# Mutations in a nanobody modelled against deoxyribose-phosphate aldolase

The starting design was a 112-residue nanobody (VHH), modelled against a largely helical surface of deoxyribose-phosphate aldolase from Sarcocystidae. All structures and effects described here were computed, and none was measured. Residues are numbered sequentially along each chain, without an antibody numbering scheme.

Target sequence: MDAEQQACRAYVARRVISLIDATDLSEGSTEQSVTKLCEDALKIPRAAAVCVWPSAVKFIKKVLPSRLPEAAELTVATVLNFPSGKGSVEVVTSEALRALSDGADELDLVVDWELLNRDANAGEAALRTLVSAVRKVSGSAVLKVILETGMLSSDVPDLVVRASKAALESGADMLKTSTGKVTVNATLPAVRDMCRAIKEYQEVHKDSRIVGIKIAGGVKSLDVCAQYLNLVSDALGADFVTKRTFRIGASSLLAGAREFVL

Starting binder sequence: EVQLVESGGGLVQAGGSLRLSCVASGIKLSIFGSAWYRQPPGNERDWVATIMIDETKYADSVKGRFTVSRDNAKNTLYLQMNSLEPEDTATYYCWDFIKSIWGQGTLVTVSS

In silico complex, binder last:
């Protein structure tokens, strides 16, 4: 591989790394595994954020910096109503308040996607109620709404677009595809529909509000990541691809991308 | 099957123009990075131009004369070559950074 090929591979890898929410949502998550995740996320170039269980937020924000000072600079995302999407508004808003009190910067909220499938009107209404309630208590935290797009029925016309618009109108800062805990996670058709919803939302809401997208579940290689980046760049423009507007949620992609830098 | 197919080469007089195409099949062409290379007769393959998501780069010998571009809808990479010189005579190849694959090449001959 010549010097220009090497430099381009390194540039591509650095670009992708800056968009990763480095994720540990395993059942075997420990303080040791979370520390390792944070160390890997902090290597140069840095990941966009870490994404962890709510119980790990306080550790990262209030304990870990005593021996890893750079951890104070990490953006910490956590999950709400995860993975089922079936919690009551009261339970989920309590989860949000606790995560924020522990220091969470970003909140990834699961909606009742099974209800969306059973009754699109009732599911949309429930989504709007839940997202609005969480938005009201989340202040300036970034709110990502997980639609579980791979599980939404293709038999209901435009269900992904419909749910995406409802989430944005209810205060979501980012649309997120998937929990990673189901049989079908991110897909290219679903991401295309999410991009359509974002574009239509931005055309109607001529304001300074920045909205974005997070791709999660099954993004294990740069090749898979490139397919989603191509799609989003084509739909929303190359300038849309920044850590404020585009994220990749992955547990293994970071290590693979760092090998391309070295 | 994944492949890149270059076309648009041919014979042209000095000062002329050609547009090369590279069509990807079996994979969506990567916006992360694609490149044009050329191999002059009897010489090694040289880098010509690179297009990335937010940047283009050119070898000094082609700056201001060549333009790389991409049409994502057609899954095609382009190289517009203007003010051609005999020294531009080469087989031109496209290369994809993610799959690390080459096309078969298209021959450009610039006569004086």
């Amino acid at each position: 591989m010549d010097a220009e090929q090497q430099a381009c591979r390194a540039y591509v890898a650095r670009r992708v790394i800056s968009l990763i929410d480095a994720t540990d949502l395993s059942e075997g998550s420990t303080e040791q595994s979370v520390t390792k995740l944070c160390e890997d996320a902090l290597k140069i170039p840095r990941a966009a954020a870490v994404c962890v269980w709510p119980s790990a937020v306080k550790f990262i924000k209030k304990v870990l910096p005593s021996r890893l000072p750079e951890a104070a600079e990490l953006t910490v995302a956590t999950v709400l109503n995860f993975p089922s999407g079936k919690g009551s508004v009261e339970v989920v808003t309590s989860e949000a308040l606790r995560a924020l009190s522990d220091g969470a910067d970003e909140l990834d909220l699961v909606v009742d996607w099974e209800l969306l499938n059973r009754d699109a009107n009732a599911g949309e209404a429930a989504l709007r109620t839940l997202v609005s309630a969480v938005r009201k208590v989340s202040g300036s935290a970034v709110l990502k709404v997980i639609l579980e797009t791979g599980m939404l029925s293709s038999d209901v016309p435009d269900l992904v677009v419909r749910a995406s618009k409802a989430a944005l109108e209810s205060g979501a800062d980012m649309l997120k595809t998937s929990t990673g805990k189901v049989t079908v996670n991110a897909t290219l058709p679903a991401v295309r529909d999410m991009c359509r919803a974002i574009k239509e939302y931005q055309e109607v809401h001529k304001d300074s509000r920045i909205v974005g997208i997070k791709i999660a579940g099954g993004v294990k290689s740069l090749d898979v990541c490139a397919q989603y980046l191509n799609l989003v760049s084509d739909a929303l423009g190359a300038d849309f691809v920044t850590k404020r507007t585009f994220r990749i949620g992955a547990s293994s992609l970071l290590a693979g991308a760092r090998e391309f830098v070295l | 099957e994944v492949q890149l197919v270059e076309s648009g080469g041919g014979l042209v007089q000095a000062g002329g123009s050609l547009r090369l195409s590279c069509v990807a099949s079996g994979i969506k062409l990567s916006i992360f990075g694609s490149a044009w290379y050329r191999q002059p007769p009897g010489n090694e393959r040289d880098w010509v131009a690179t297009i990335m998501i937010d940047e283009t780069k050119y070898a000094d010998s082609v700056k201001g004369r060549f333009t790389v571009s991409r049409d994502n809808a057609k899954n095609t990479l382009y190289l517009q070559m203007n003010s051609l010189e005999p020294e531009d005579t080469a087989t031109y190849y496209c290369w994809d950074f993610i799959k690390s694959i080459w096309g078969q090449g298209t021959l450009v001959t610039v006569s004086s």

In CDR1, Lys28 formed a salt bridge with target Asp234, the backbone at Leu29 and Ile31 hydrogen-bonded to target Asn230, and Phe32 lay against target Val12, Val16, Ala226 and Leu229. In CDR2, Met52 met target Cys8 and Tyr11, Asp54 engaged target Tyr11 and Arg15, and Lys57 paired with target Glu4. In CDR3, Trp95 rested on target Gln5, Phe97 on target Cys8, and Ile98 on target Asp223 and Ala226. Framework residues Tyr37, Trp47 and Asn72 reached target Asp2, Glu4 and Asp234, respectively. This design served as the first lead, and each trial was built on and compared with the current lead.

1. When Lys28 to Thr, Met52 to Leu and Ile53 to Leu were applied together, predicted binding went up. In CDR1, position 28 exchanged its salt bridge with target Asp234 for contact with target Gln227. In CDR2, Leu52 kept target Tyr11 but lost Cys8. Ile53 had only grazed the target, whereas Leu53 settled against its Ala238 and Val241, and binder Thr50 gained a hydrogen bond to target Glu4. Leucine branches farther from the backbone than isoleucine and may have fitted that nonpolar patch better, although no single mutation could be credited. All three were carried forward.

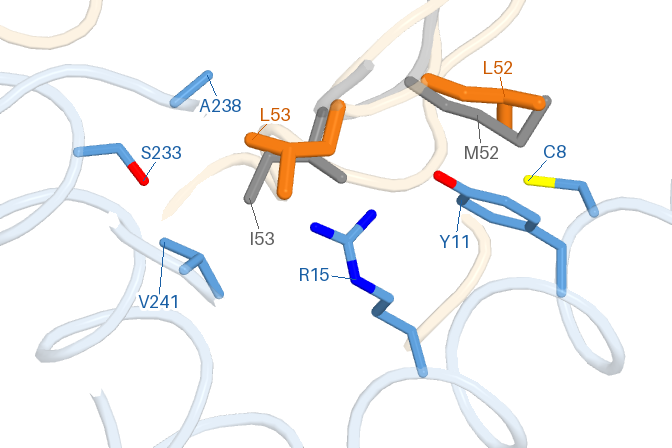
Ile53 to Leu and Met52 to Leu near target Cys8, Tyr11, Arg15, Ala238 and Val241, with old side chains in gray, new ones in orange and target residues in blue. Dashes in these pictures mark polar contacts in a single prediction; the text goes by what most predictions agree on, which may be fewer bonds.

2. As far as binding the target went, Asp54 to Arg was predicted to be detrimental. The CDR2 aspartate had made a hydrogen bond to target Tyr11 and a salt bridge with target Arg15. Arginine lost both and simply lay against target Ala238. The site appeared to prefer a carboxylate, which can both accept a hydrogen bond from the tyrosine and offset the charge of Arg15. Asp54 was retained.

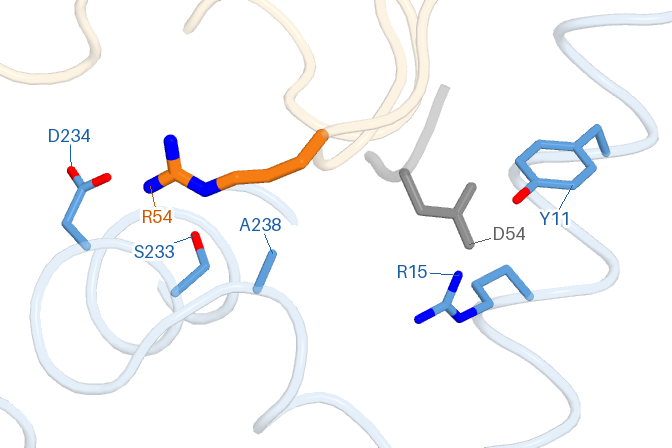
Asp54 to Arg, shown with target Tyr11, Arg15, Asp234 and Ala238.

3. The effect of Phe97 to Ala on predicted binding was positive. In the current lead, this CDR3 ring had lain across target Cys8, Arg9 and Val12. Alanine gave up that packing, and its backbone hydrogen-bonded to target Arg9. The contacts alone did not clearly explain the gain, but the ring may have been too bulky for a position so close to the helix. This design became the current lead.

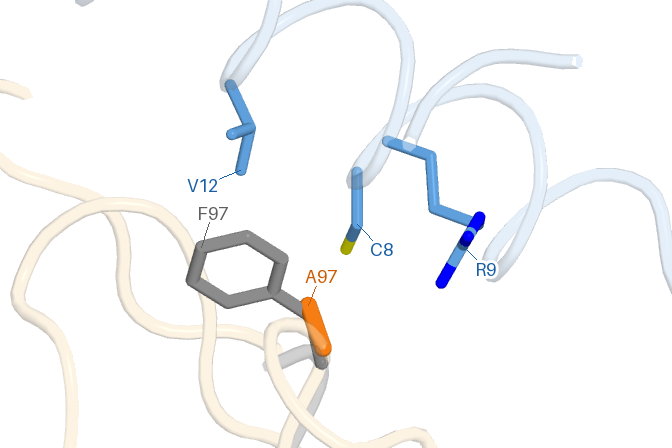
Phe97 to Ala beside target Cys8, Arg9 and Val12.

4. When Phe32 to Leu was applied, computed binding rose. The CDR1 phenylalanine had contacted target Val12, Val16, Ala226 and Leu229. Leucine kept Val12 and Leu229 and reached Arg15 in place of the other two. Binder Ile31 recovered its backbone hydrogen bond to target Asn230, and binder Leu53 came against target Arg15. A smaller side chain that was still hydrophobic plausibly let the neighbouring residues seat more closely. The mutation was carried forward.

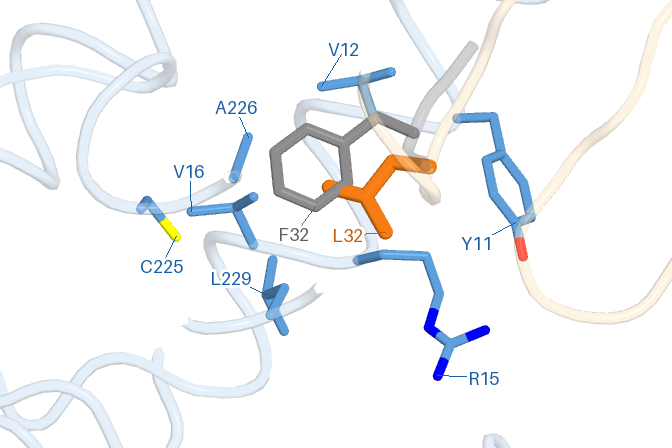
Phe32 to Leu among target Val12, Arg15, Val16, Ala226 and Leu229.

5. For binding to the target, Ile98 to Pro was predicted to be strongly detrimental. The CDR3 isoleucine had rested on target Leu222 and Asp223, while proline made only glancing contact with target Val12, Leu222 and Phe260. Binder Ala97 and Ser100 gained packing on the helix carrying target Arg9, but in CDR2 Leu53 lost target Tyr11 and Arg15, and Asp54 lost its salt bridge. Proline has little reach and restricts the backbone, so it may have reshaped CDR3 and disturbed the fit farther away. Ile98 was kept.

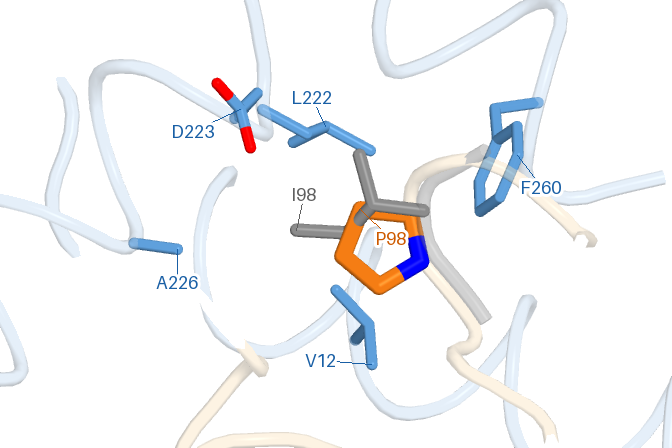
Ile98 to Pro with target Val12, Leu222, Asp223 and Phe260.

6. The joint effect of Leu52 to Arg, Ile98 to Val and Ser100 to Asp on modelled binding was strongly negative. Arg52 kept target Tyr11 and added a salt bridge with target Glu4. Asp100, replacing a CDR3 serine at the fringe of the interface, formed another with target Arg9, and binder Thr50 hydrogen-bonded to target Glu4. However, Val98 contacted target Val12 and Leu222 without reaching Asp223, and binder Leu53 lost target Tyr11 and Arg15. The new charge pairs apparently did not compensate for the altered packing, and the set was discarded.

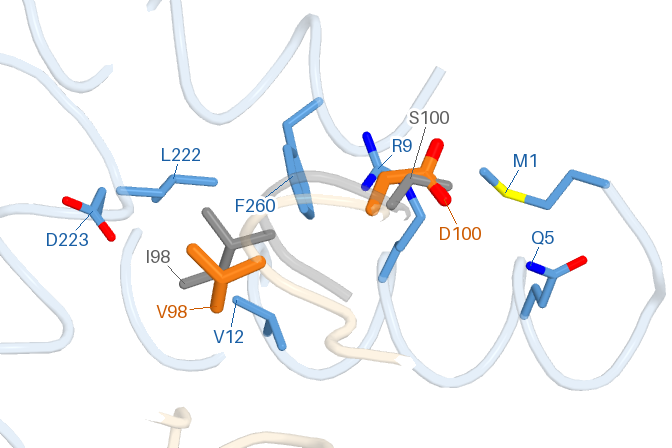
Ile98 to Val and Ser100 to Asp near target Arg9, Val12, Leu222 and Asp223.

7. When Ser30 to Asn, Lys57 to Leu and Ser100 to Glu were combined, predicted binding went down. CDR1 position 30 was marginal to the interface with either side chain. Glu100 gained a salt bridge with target Arg9, but Leu57 lost the lysine's bridge to target Glu4 and found no stable contact. Binder Leu53 also parted from target Arg15. Leaving Glu4 without its charged partner was a plausible cause, though it was not isolated. The current lead was unchanged.

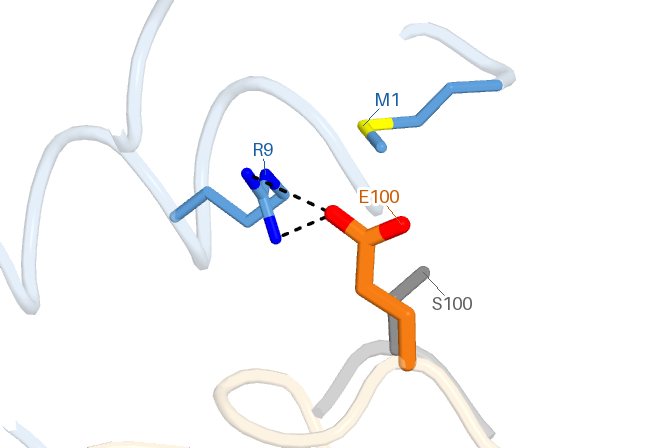
Ser100 to Glu beside target Met1 and Arg9.

8. With respect to binding, the combination of Leu29 to Gln, Leu32 to Thr and Ala97 to Phe was predicted to be highly detrimental. The nanobody shifted on the target. Position 29 lost its backbone hydrogen bond to target Asn230, and the short, polar Thr32 met target Ala226 instead of Val12, Arg15 and Leu229. Binder Thr28 and Ile31 lost packing too, and binder Asp54 moved close to the like charge of target Asp239. Phe97 again covered target Cys8, Arg9 and Val12 while keeping the backbone bond to Arg9, so that bond did not require alanine. Loosening of CDR1 probably contributed, as may the returning ring. None of these mutations was kept.

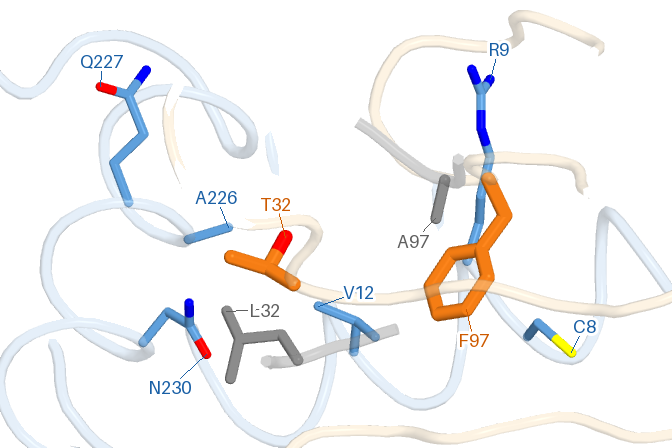
Leu32 to Thr and Ala97 to Phe near target Cys8, Arg9, Val12, Ala226 and Asn230, with the previous binder laid onto the new pose.

9. The effect of Leu52 to Arg, Ile98 to Val and Lys99 to Tyr on computed binding was strongly negative. Arg52 again bridged to target Glu4, and Val98 again traded target Asp223 for Val12. In CDR3, Tyr99 lay against target Asp223 as lysine had, but without a complementary charge. Binder Leu53 lost target Arg15. The similar result in trial 6 cast suspicion on the shared Arg52 and Val98, without distinguishing between them. The current lead was retained.

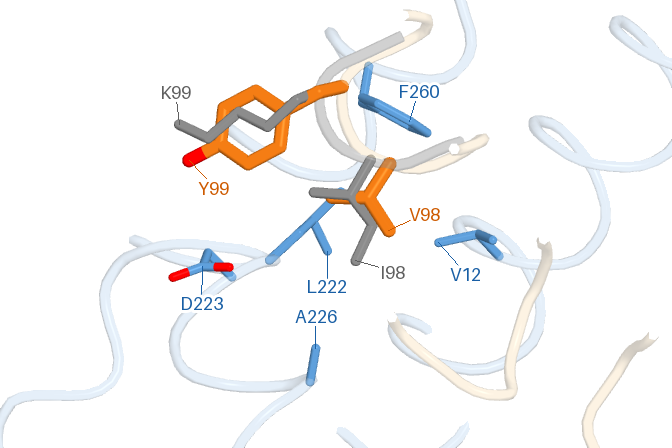
Ile98 to Val and Lys99 to Tyr with target Val12, Leu222 and Asp223.

10. When Trp95 to Phe was applied, predicted binding fell sharply. The CDR3 tryptophan had spanned target Gln5, Cys8 and Arg9, whereas phenylalanine reached only Gln5. A new contact between binder Ala97 and target Cys8 did not make up the difference. Aromatic character alone was therefore insufficient, and the larger indole ring seemed necessary to cover this stretch of helix. Trp95 stayed.

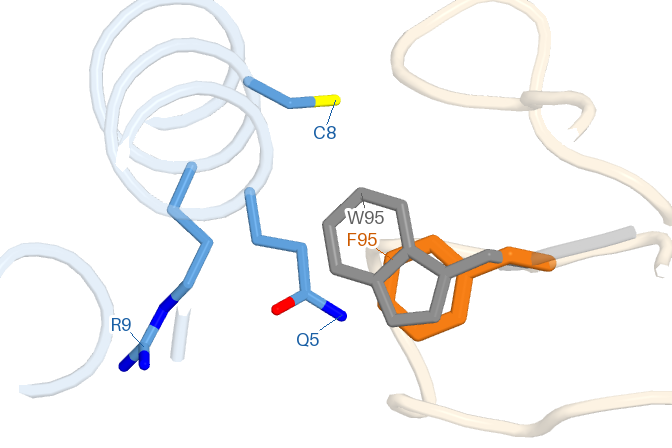
Trp95 to Phe against target Gln5, Cys8 and Arg9.

11. As far as binding went, Ser34 to Met, Lys57 to Leu and Ser100 to Met were together predicted to be detrimental. In CDR1, Met34 only brushed target Cys8, as serine had. Met100 gained contact with target Met1 and Arg9, while Leu57 again forfeited the salt bridge with target Glu4 and binder Leu53 lost target Arg15. Taken with trial 7, this suggested that the charge at position 57 mattered more than extra contacts at position 100. The set was not adopted.

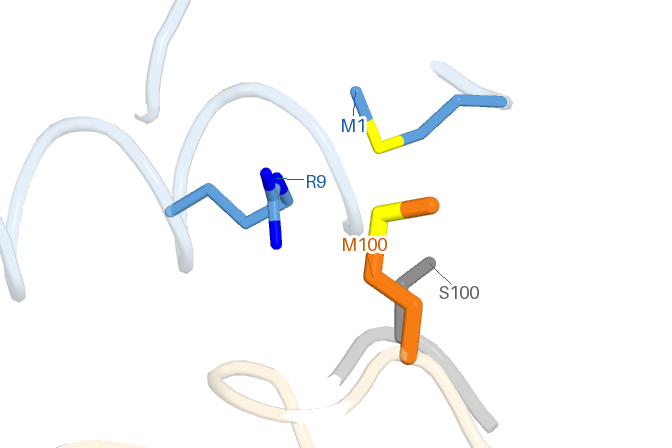
Ser100 to Met beside target Met1 and Arg9.

12. The combined effect of Leu52 to Phe, Leu53 to Met and Asp54 to Ser on predicted binding was negative. Phe52 preserved contact with target Tyr11. Met53 kept target Tyr11 and Val241 but lost Arg15 and Ala238. Ser54 made neither the hydrogen bond to target Tyr11 nor the salt bridge with target Arg15, and only skimmed Ala238 and Asp239. Removing the carboxylate could account for the decline, in line with trial 2, although the thinner packing at position 53 may have added to it. The current lead stood.

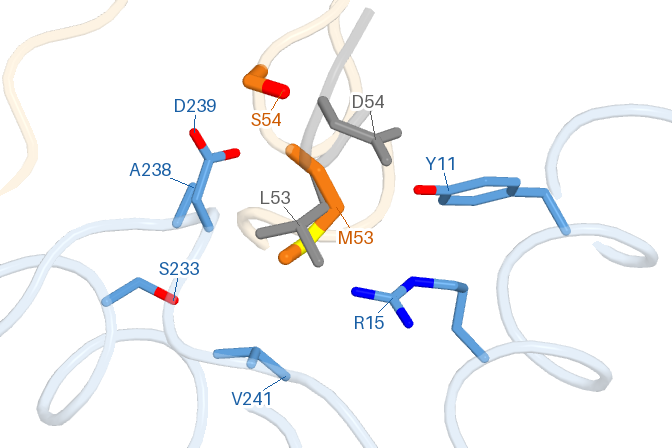
Leu53 to Met and Asp54 to Ser near target Tyr11, Arg15, Ala238, Asp239 and Val241.

13. When Leu52 to Met was applied, modelled binding stayed about flat. Both side chains lay against target Tyr11. Binder Thr50 gained contact with target Cys8 and binder Asp54 with target Tyr11, while binder Leu53 lost target Arg15, a loss that was evidently tolerable here. Position 52 seemed to accept either medium-sized hydrophobic residue. Because this restored the starting residue, it also suggested that the gain in trial 1 came from position 28, position 53 or both. Leu52 was retained.

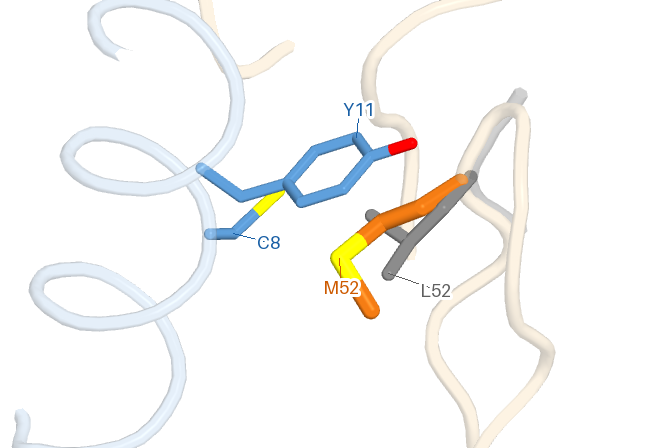
Leu52 to Met with target Cys8 and Tyr11.

14. For binding to the target, Gly33 to Leu was predicted to be strongly detrimental. The CDR1 glycine had sat just within reach of target Cys8 and Val12. Leucine made firm contact with both, but binder Leu53 lost target Tyr11 and Arg15. The added bulk probably acted as a wedge against the helix, or else the loop depended on the backbone freedom of glycine. Gly33 was kept.

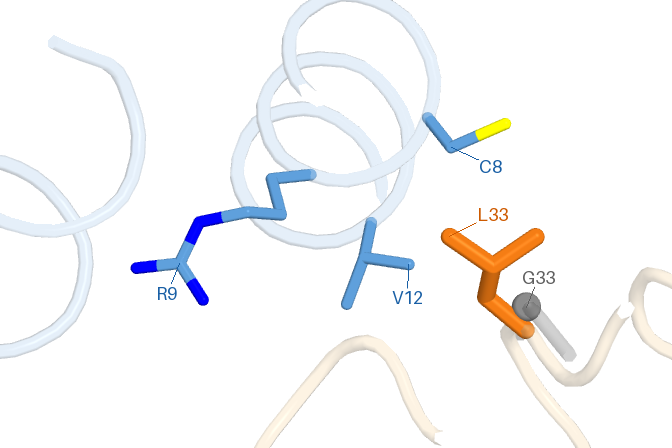
Gly33 to Leu facing target Cys8, Arg9 and Val12.

15. The effect of Leu53 to Ser on computed binding was negative. Leucine had nestled among target Tyr11, Arg15, Ala238 and Val241, the last of these in a loop. Serine hydrogen-bonded to Tyr11 and Arg15 but left the nonpolar pair uncovered. Binder Asp54 drew against target Tyr11 and lost its salt bridge with Arg15. The new hydrogen bonds appeared to be a poor exchange for the hydrophobic fit and the neighbouring charge pair, and Leu53 was retained.

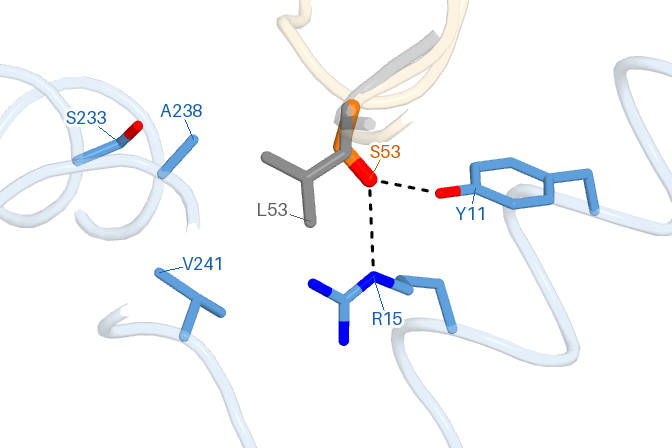
Leu53 to Ser among target Tyr11, Arg15, Ala238 and Val241.

The best design overall was that of trial 4, which carried Lys28 to Thr, Phe32 to Leu, Met52 to Leu, Ile53 to Leu and Phe97 to Ala. Its interface was modelled with confidence, and it was predicted to bind far better than the starting design.

Final binder sequence: EVQLVESGGGLVQAGGSLRLSCVASGITLSILGSAWYRQPPGNERDWVATILLDETKYADSVKGRFTVSRDNAKNTLYLQMNSLEPEDTATYYCWDAIKSIWGQGTLVTVSS

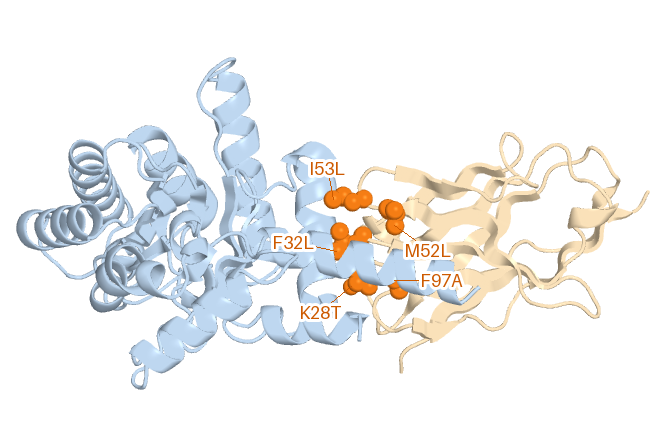
The whole final complex, with the target in pale blue, the binder in pale orange and the side chains that differ from the start as orange spheres.

Against this target, the predictions favored side chains sized to their sites. Along the target's N-terminal helix, that meant a large Trp95 over Gln5, Cys8 and Arg9, with small residues at binder positions 33 and 97. They favored aliphatic side chains elsewhere: Leu32 against target Val12 and Leu229, Leu53 against target Ala238 and Val241, Ile98 against target Leu222, and leucine or methionine at position 52 beside target Tyr11. The preferred polar contacts were Asp54 with target Tyr11 and Arg15, the CDR1 backbone with target Asn230 and, on less direct evidence, Lys57 with target Glu4.

The predictions disfavored bulk at positions 33 and 97, a smaller ring at 95, proline at 98, serine at 53 and loss of the carboxylate at 54. Designs pairing Arg52 with Val98 also fared poorly, and added salt bridges to target Glu4 or Arg9 never rescued a design that had lost other contacts.